Mutational analysis of a minibinder against a Vibrio acetyltransferase

The target is an acetyltransferase from Vibrio, possibly a single domain of it: MIERLPSTDPSLIALSNTVFAELRNIYRPTVLAQQNKMTSTDDWTYFGYYLEQRLVAVASVKLSGDTLHLSALAVASTSRRKGVARYLISEVQKMFPHANQISVWCVEQTGNVNVFESLGFKVVESVESDYFELTNTSDEKATEVRLERKLVK

The starting design is a 65-residue minibinder: MLPGETLEEWFERFLRDLDRFLDREFGRDPGLARERAAAREEYIEAFKDFAYDHLGGVFRAANAE

Predicted starting complex, target first:
């Protein structure tokens, strides 16, 4: 079952924190990113996937023009390699029938580019990040990659 | 975080939702008060990490496999 969740949902926060803690050993936000985001607002919509009454995945989306932007995708470690992310993305995109593509950013050094490619996304840009640095190297910028997938109408 | 919401406002809204969630999980049983308080602290720490990640932009993408 896919449900919209508020950004204050304790189960969403706990699952997201657990999954993203794995990435903190790879990259972290720069001081610049922290300063630039202290006053920002965020209108992303969160969705959760419940399997057998357990929250097993979350993601957030924002529709901008005809592009559905995907962020904060997290799958519980016990539910990985079972098509959970593919199902969540598929069901969420159905809620946005006029979107023509879905877009996601990830950090190259995590290996997540390969994961999104396996989900049918293609790399469309790559940049040195002003917002993320590699955790074990002072001042070394992470590489951000944007991927897109065309949506079947 | 809602449009126009400060971090303080976001946290206060989270605390209200958390207390409702904990009331559902533990009831108001005095015999579970210690467990409820421990769980409450765990969720507050998780919120701090979640908010740090959100403000720092860590939420690009995670393990989807």
């Amino acid at each position: 079952m896919i449900e919209r969740l508020p950004s204050t949902d304790p189960s969403l926060i706990a699952l997201s924190n657990t999954v993203f803690a794995e990435l903190r050993n790879i990259y972290r936000p720069t001081v610049l990113a922290q300063q630039n985001k202290m006053t920002s607002t965020d209108d992303w919509t969160y969705f959760g996937y419940y399997l057998e009454q357990r929250l097993v995945a979350v993601a957030s989306v924002k529709l901008s023009g005809d592009t559905l932007h995907l962020s904060a995708l997290a799958v519980a470690s016990t539910s990985r390699r079972k098509g959970v992310a593919r199902y969540l993305i598929s069901e969420v995109q159905k809620m946005f029938p006029h979107a023509n593509q879905i877009s996601v950013w990830c950090v190259e050094q995590t290996g997540n580019v390969n994961v999104f490619e396996s989900l049918g996304f293609k790399v469309v840009e790559s940049v040195e990040s002003d917002y993320f640095e590699l955790t074990n190297t002072s001042d070394e910028k992470a590489t951000e990659v944007r991927l897109e997938r065309k949506l079947v109408k | 975080m809602l449009p126009g919401e400060t971090l303080e406002e976001w946290f206060e809204r989270f605390l209200r939702d958390l207390d409702r969630f904990l009331d559902r999980e533990f009831g108001r049983d005095p015999g579970l008060a210690r467990e409820r308080a421990a769980a409450r602290e765990e969720y507050i720490e998780a919120f701090k990490d979640f908010a740090y990640d959100h403000l720092g932009g860590v939420f690009r993408a995670a393990n989807a496999e």

All structures and changes in binding described here come from computational prediction, and none has been measured experimentally.

Trial 1 introduces D49N into the starting design, the initial reference. Binder Asp49, in helix 2, lies against target Arg24. The variant is predicted to bind better and becomes the reference. Asn49 contacts and hydrogen-bonds to target Asn17, and binder Trp10 gains a hydrogen bond to the backbone of target Ser7. An amide can both donate and accept hydrogen bonds, which probably suits pairing with another asparagine.

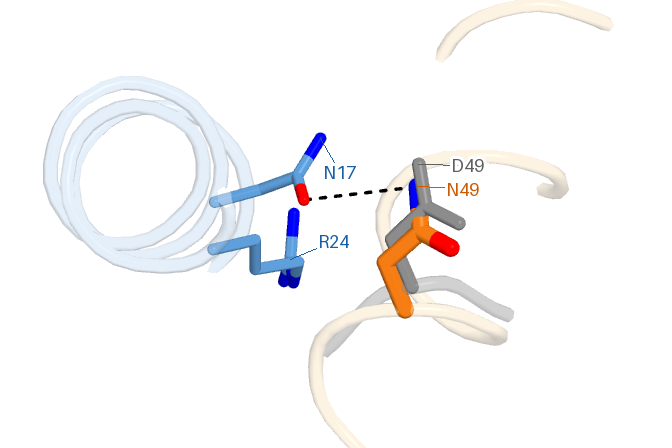
D49N beside target Asn17 and Arg24, with the old side chain gray, the new one orange and target residues blue. In every panel, a dashed line is a polar contact in that particular model; the text goes by what most predictions agree on, which may be fewer bonds.

Trial 2 tests D17H/E65N. Binder Asp17, in helix 1, hydrogen-bonds to target Thr8, while the terminal Glu65 grazes target Val75, Arg80, Arg81, Ala85 and Val115. Predicted binding is better, and both mutations are carried forward. His17 keeps the Thr8 bond, adds one to its backbone and extends over target Asp9 and Pro10; Asn65 remains loosely engaged. The ring's broader coverage of this loop is the likelier cause, although the trial does not separate the mutations.

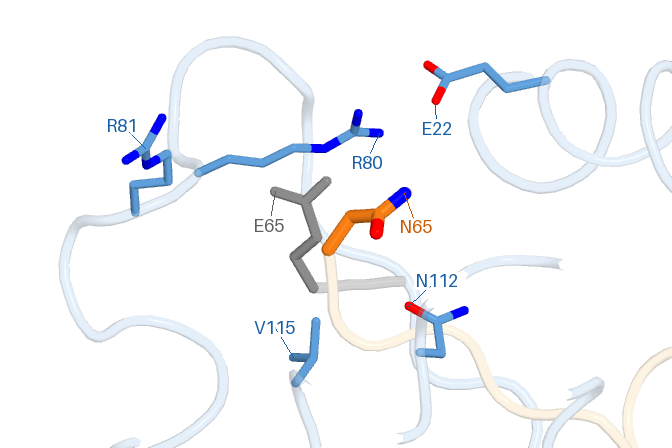
E65N with target Glu22, Arg80, Arg81, Asn112 and Val115.

Trial 3 makes A46Y/D53Q in helix 2, where binder Ala46 rests on target Asn17 and binder Asp53 forms a salt bridge with target Arg24. This pair is predicted to bind worse. The new tyrosine contacts target Ala14 and Asn17, binder Asn49 loses its packing against Asn17, and Gln53 forms no salt bridge. Crowding, the missing charge or both could be responsible.

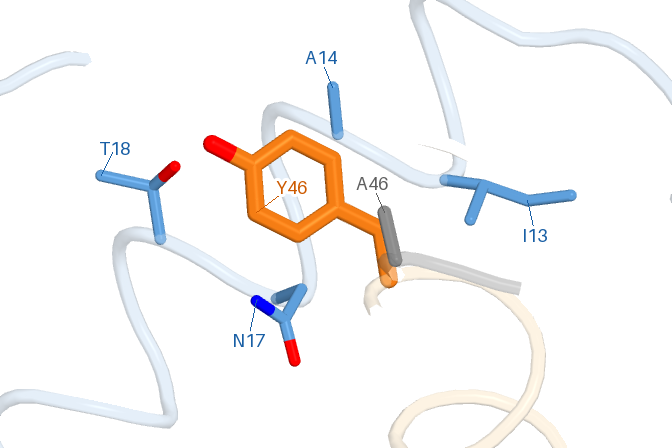
A46Y with target Ile13, Ala14, Asn17 and Thr18.

In trial 4, H17N replaces the histidine that bonds to target Thr8 and covers Asp9 and Pro10. The prediction is for worse binding than the reference. The binder's new asparagine preserves the Thr8 hydrogen bonds but reaches neither neighbor, and binder Trp10 loses its bond to the target Ser7 backbone. Hydrogen bonding alone thus seems insufficient to replace the ring.

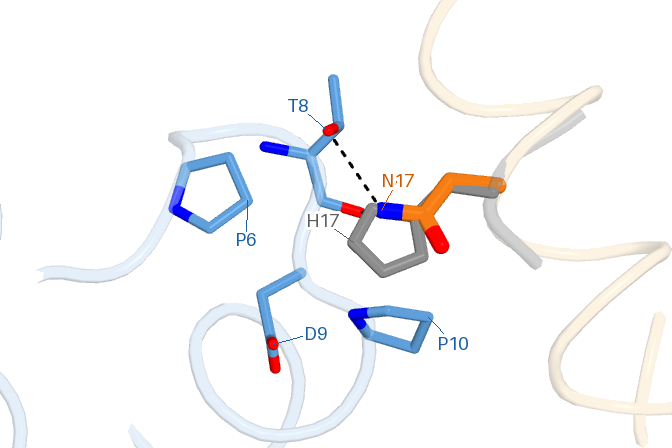
H17N with target Pro6, Thr8, Asp9 and Pro10.

Trial 5 places V58Y in the binder's C-terminal loop, where Val58 touches target Pro29 and Phe132. Predicted binding is about the same, so valine is retained. Tyr58 has no persistent target contact, while binder Leu55 picks up target Met38. The valine contacts may be dispensable, or the new contact may offset their loss.

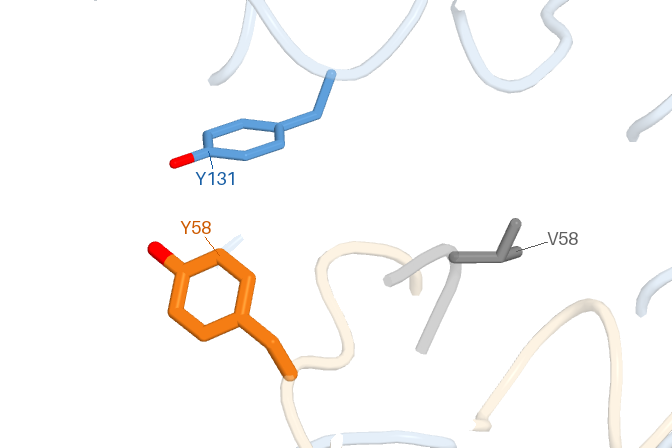
V58Y near target Tyr131, with the old binder superimposed on the new pose.

Trial 6 combines L2Q/F47P. Binder Leu2, in the N-terminal loop, has no stable partner on the target, and Phe47 in helix 2 sits against target Ile13. The variant is predicted to bind far worse. Pro47 still touches Ile13, but binder Trp10 loses its Ser7 backbone bond and binder Leu55 leaves target Lys37. Proline plausibly distorts the helix as well as removing an aromatic ring, though a contribution from Gln2 cannot be excluded.

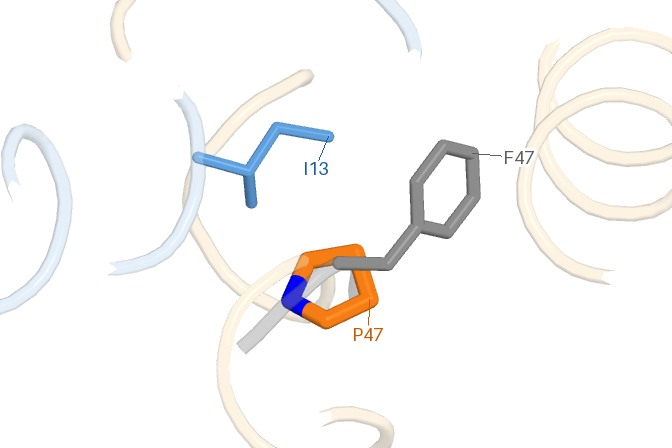
F47P with target Ile13.

Trial 7 changes the same unengaged binder leucine alone, with L2F. There is essentially no change in predicted binding, and the reference stands. Phe2 only brushes target Asp42, so the ring probably finds little nonpolar surface to bury.

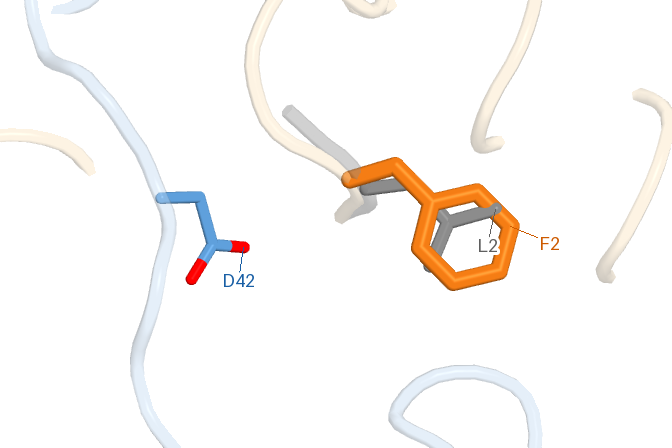
L2F with target Asp42.

Trial 8 applies G57Q to a binder loop glycine in marginal contact with target Lys37 and Phe132. The variant is predicted to bind about as well as the reference and is not kept. Gln57 lies against Phe132, a contact that may be too minor to matter or may be offset by the loss of glycine's backbone freedom.

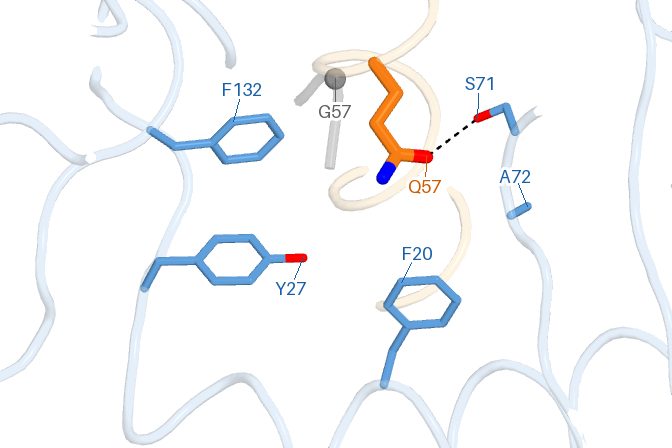
G57Q with target Phe20, Tyr27, Ser71, Ala72 and Phe132.

In trial 9, N49E alters the binder asparagine that hydrogen-bonds to target Asn17 and also touches Arg24. Binding is predicted to be worse. Glu49 loses the hydrogen bond and only skims both residues, forming no salt bridge despite the nearby arginine. Together with trial 1, this suggests that a neutral amide fits here better than either acid.

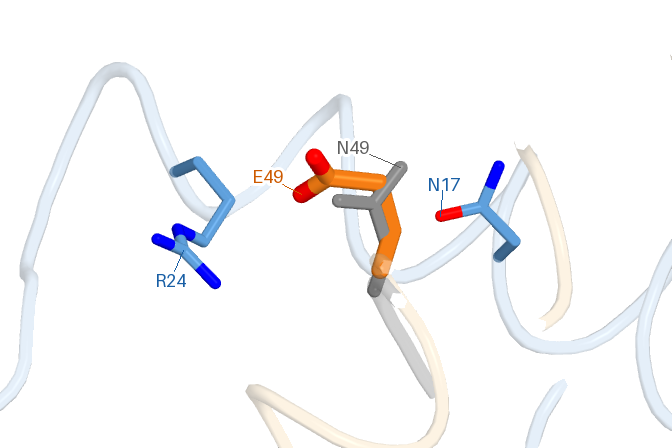
N49E with target Asn17 and Arg24.

Trial 10 introduces G56T at the end of helix 2, where binder Gly56 makes only glancing contact with target Pro29, Ala33, Lys37 and Phe132. This variant is predicted to bind better and replaces the reference. Thr56 settles against target Pro29 and Gln34, probably filling space that glycine leaves empty.

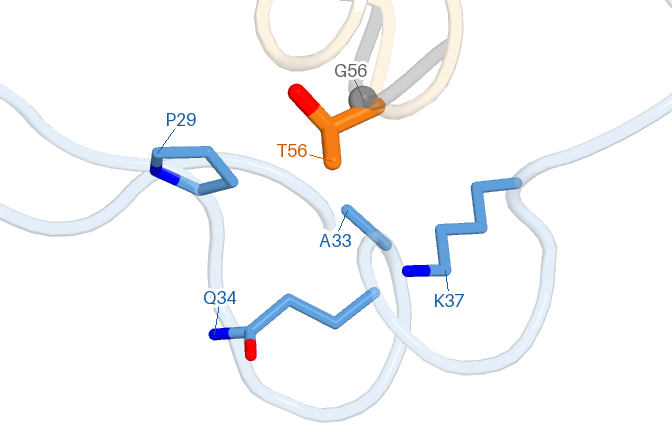
G56T with target Pro29, Ala33, Gln34 and Lys37.

Trial 11 tests F50M in helix 2, where binder Phe50 nestles among target Ile13, Ser16 and Tyr46. Far worse binding is predicted. Met50 retains only Ile13, and binder Trp10 loses its bond to the target Ser7 backbone. Although hydrophobic, the narrow, flexible methionine apparently cannot span this patch as a flat ring does.

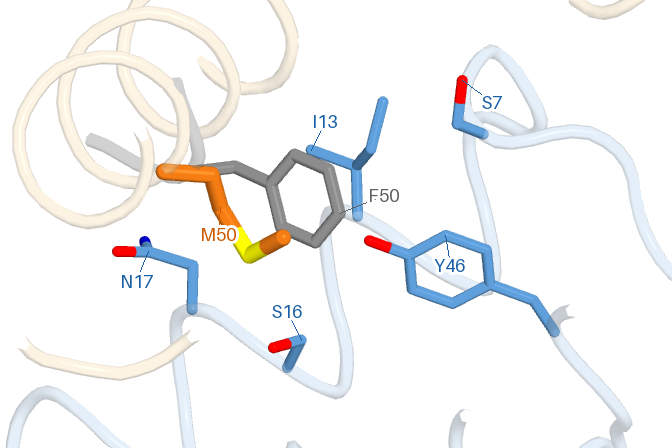
F50M with target Ser7, Ile13, Ser16, Asn17 and Tyr46.

Trial 12, D53G, changes the helix 2 aspartate that pairs with target Arg24. The variant is predicted to bind worse. Gly53 makes no lasting target contact, and others shift, with binder His54 gaining target Thr41 and binder Leu55 losing target Lys37. The missing salt bridge is a likely cause, consistent with trial 3, and glycine may also loosen the helix.

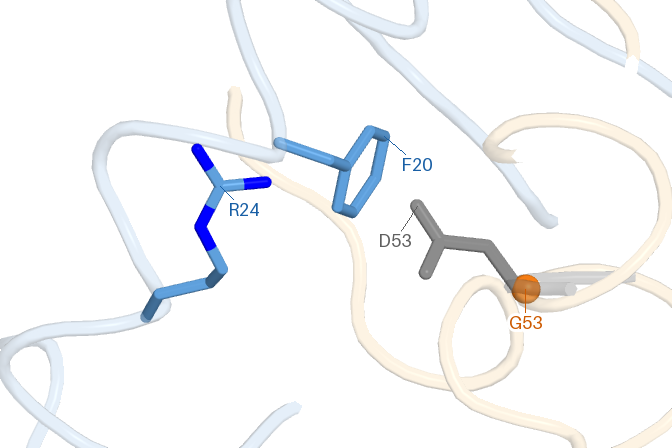
D53G with target Phe20 and Arg24.

Trial 13 makes R13K/F47L. Binder Arg13 in helix 1 lies against target Thr8, and binder Phe47 against target Ile13. The combination is predicted to bind much worse. Both new residues keep these partners, although binder Trp10 loses its Ser7 backbone bond. The contacts do not explain so large a drop, and it cannot be assigned to either mutation.

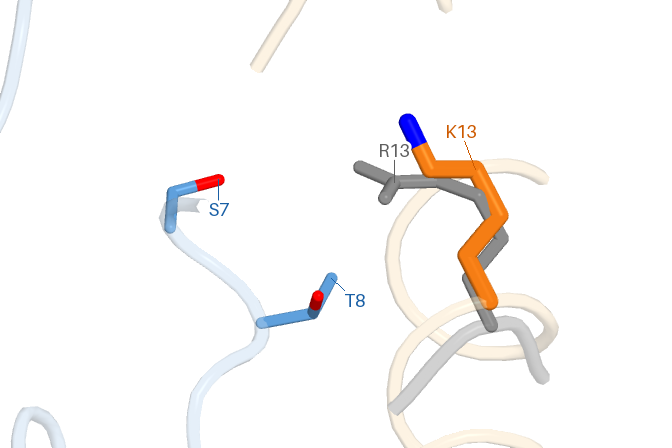
R13K with target Ser7 and Thr8.

In trial 14, F47M alone replaces the binder ring resting on target Ile13. Predicted binding is worse. Met47 scarcely reaches Ile13, and binder Trp10, Leu55 and Thr56 lose their contacts with the target's Ser7 backbone, Lys37 and Pro29, respectively. The rigid phenylalanine may both cover Ile13 and help seat the rest of the binder.

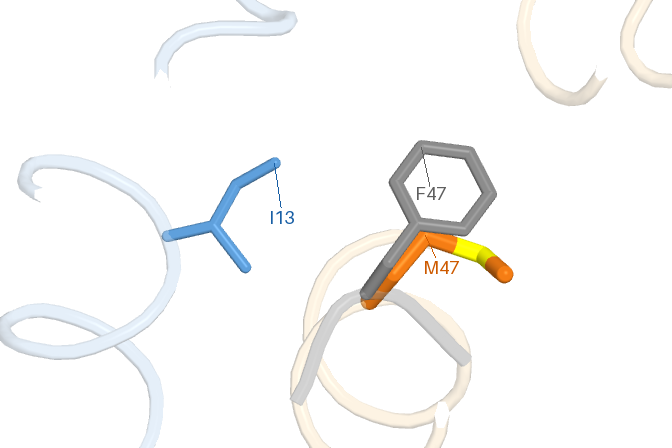
F47M with target Ile13.

Trial 15 puts L18K in helix 1, where binder Leu18 contacts target Pro10. The variant is predicted to bind far worse. Its placement on the target is too uncertain for new contacts to be described. A charged side chain is presumably costly where the binder's Phe14, Leu18, Phe21 and Tyr43 surround the nonpolar proline.

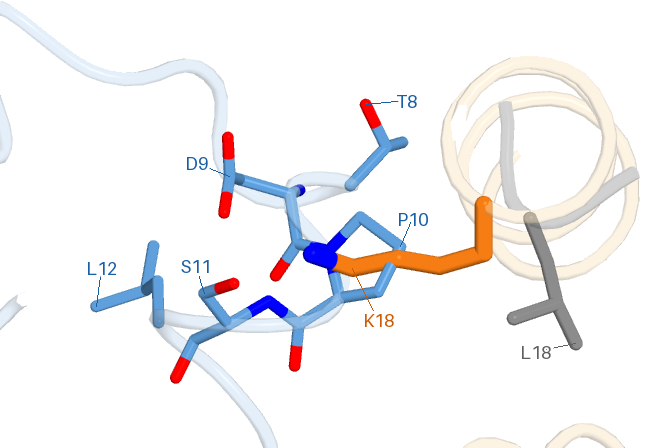
L18K with target Thr8, Asp9, Pro10, Ser11 and Leu12, the variant being superimposed on the earlier design's pose.

Trial 16 examines F50Y/A61Q. Binder Phe50 touches target Ile13, Ser16 and Tyr46, while Ala61 in the C-terminal loop touches target Tyr27 and Phe132. The pair is predicted to bind worse. Tyr50 exchanges target Tyr46 for Leu12. Gln61 reaches target Trp105 and hydrogen-bonds to Glu144 and the backbones of Ala72, Cys106 and Val107, but binder Met1 and Trp10 lose their bonds to target Ser7. The losses may outweigh the new polar contacts, though the separate effects of the mutations are unresolved.

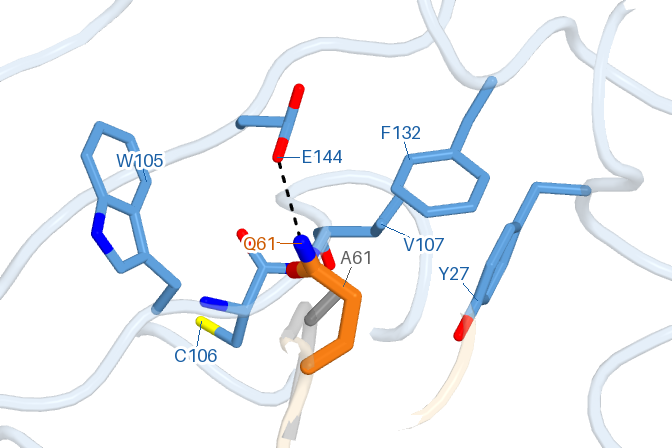
A61Q with target Tyr27, Trp105, Cys106, Val107, Phe132 and Glu144.

Trial 17, L2F/F50Q, changes the binder's free Leu2 and the ring that spans target Ile13, Ser16 and Tyr46. Binding is predicted to be far worse. Phe2 stays unengaged, Gln50 keeps only Ile13, and binder Trp10 no longer bonds to target Ser7. Because L2F is neutral in trial 7, the likely cause is a polar, flexible chain replacing the ring at position 50.

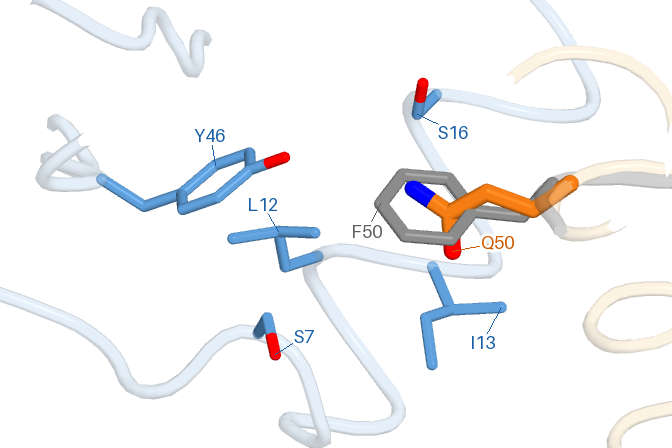
F50Q with target Ser7, Leu12, Ile13, Ser16 and Tyr46.

Trial 18 makes F47Y/F50I at the two helix 2 phenylalanines that share target Ile13. This variant is predicted to bind much worse. Tyr47 holds that contact, whereas Ile50 touches only target Ser16 and Asn17, and binder Trp10 loses its Ser7 backbone bond. Poor coverage by the shorter, branched isoleucine would agree with the other results at position 50, but the added hydroxyl at position 47 may also contribute.

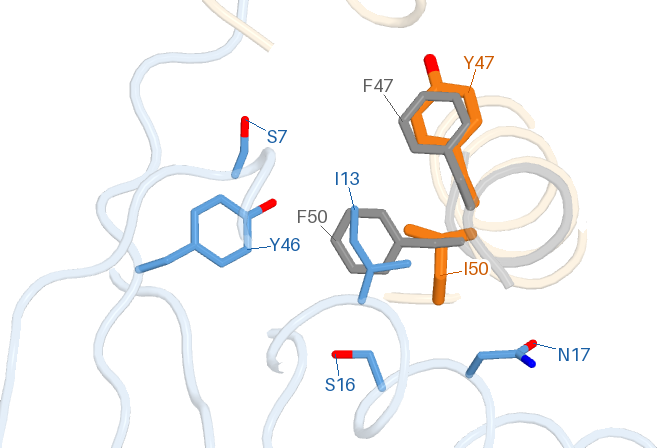
F47Y/F50I with target Ser7, Ile13, Ser16, Asn17 and Tyr46.

The best design of the series is that of trial 10, which carries D17H/D49N/G56T/E65N. It has a confidently modelled interface and is predicted to bind far better than the starting design.

Its sequence is: MLPGETLEEWFERFLRHLDRFLDREFGRDPGLARERAAAREEYIEAFKNFAYDHLTGVFRAANAN

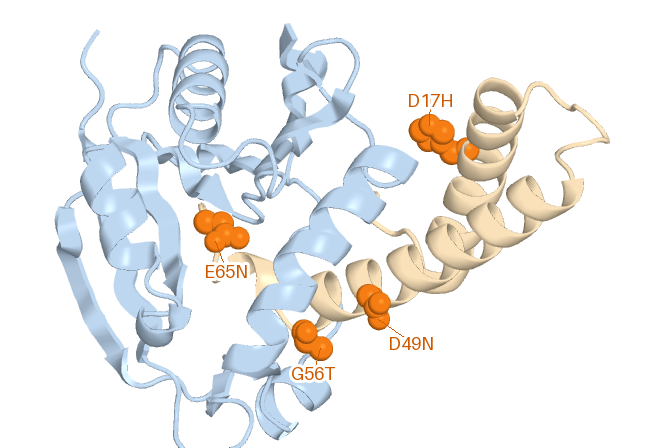
The whole final complex, with the target pale blue, the binder pale orange and the side chains of D17H/D49N/G56T/E65N as orange spheres.

Against this target, the predictions favor a binder that covers target Pro10 and Ile13 with nonpolar and aromatic side chains. Binder Leu18, Phe47 and Phe50 appear central, since every variant that replaces one of them is predicted to bind worse. Around this core, the favored binder residues are a histidine at 17 that both bonds to and covers the target's Thr8 to Pro10 loop, a neutral amide at 49 facing target Asn17, an acid at 53 paired with target Arg24, and a small side chain such as threonine at 56 against target Pro29 and Gln34. The bond from binder Trp10 to the target Ser7 backbone disappears in many poorer variants and may indicate a well-seated binder, although Trp10 itself is not varied.

The predictions disfavor lysine at binder position 18, an acid at 49, glycine at 53 and replacement of the phenylalanine at 47 or 50, even by hydrophobic methionine. The larger side chains tested at binder loop positions 2, 57 and 58 bring no predicted benefit, and extra hydrogen bonds from the C-terminal loop should not be expected to compensate for a disturbed aromatic core.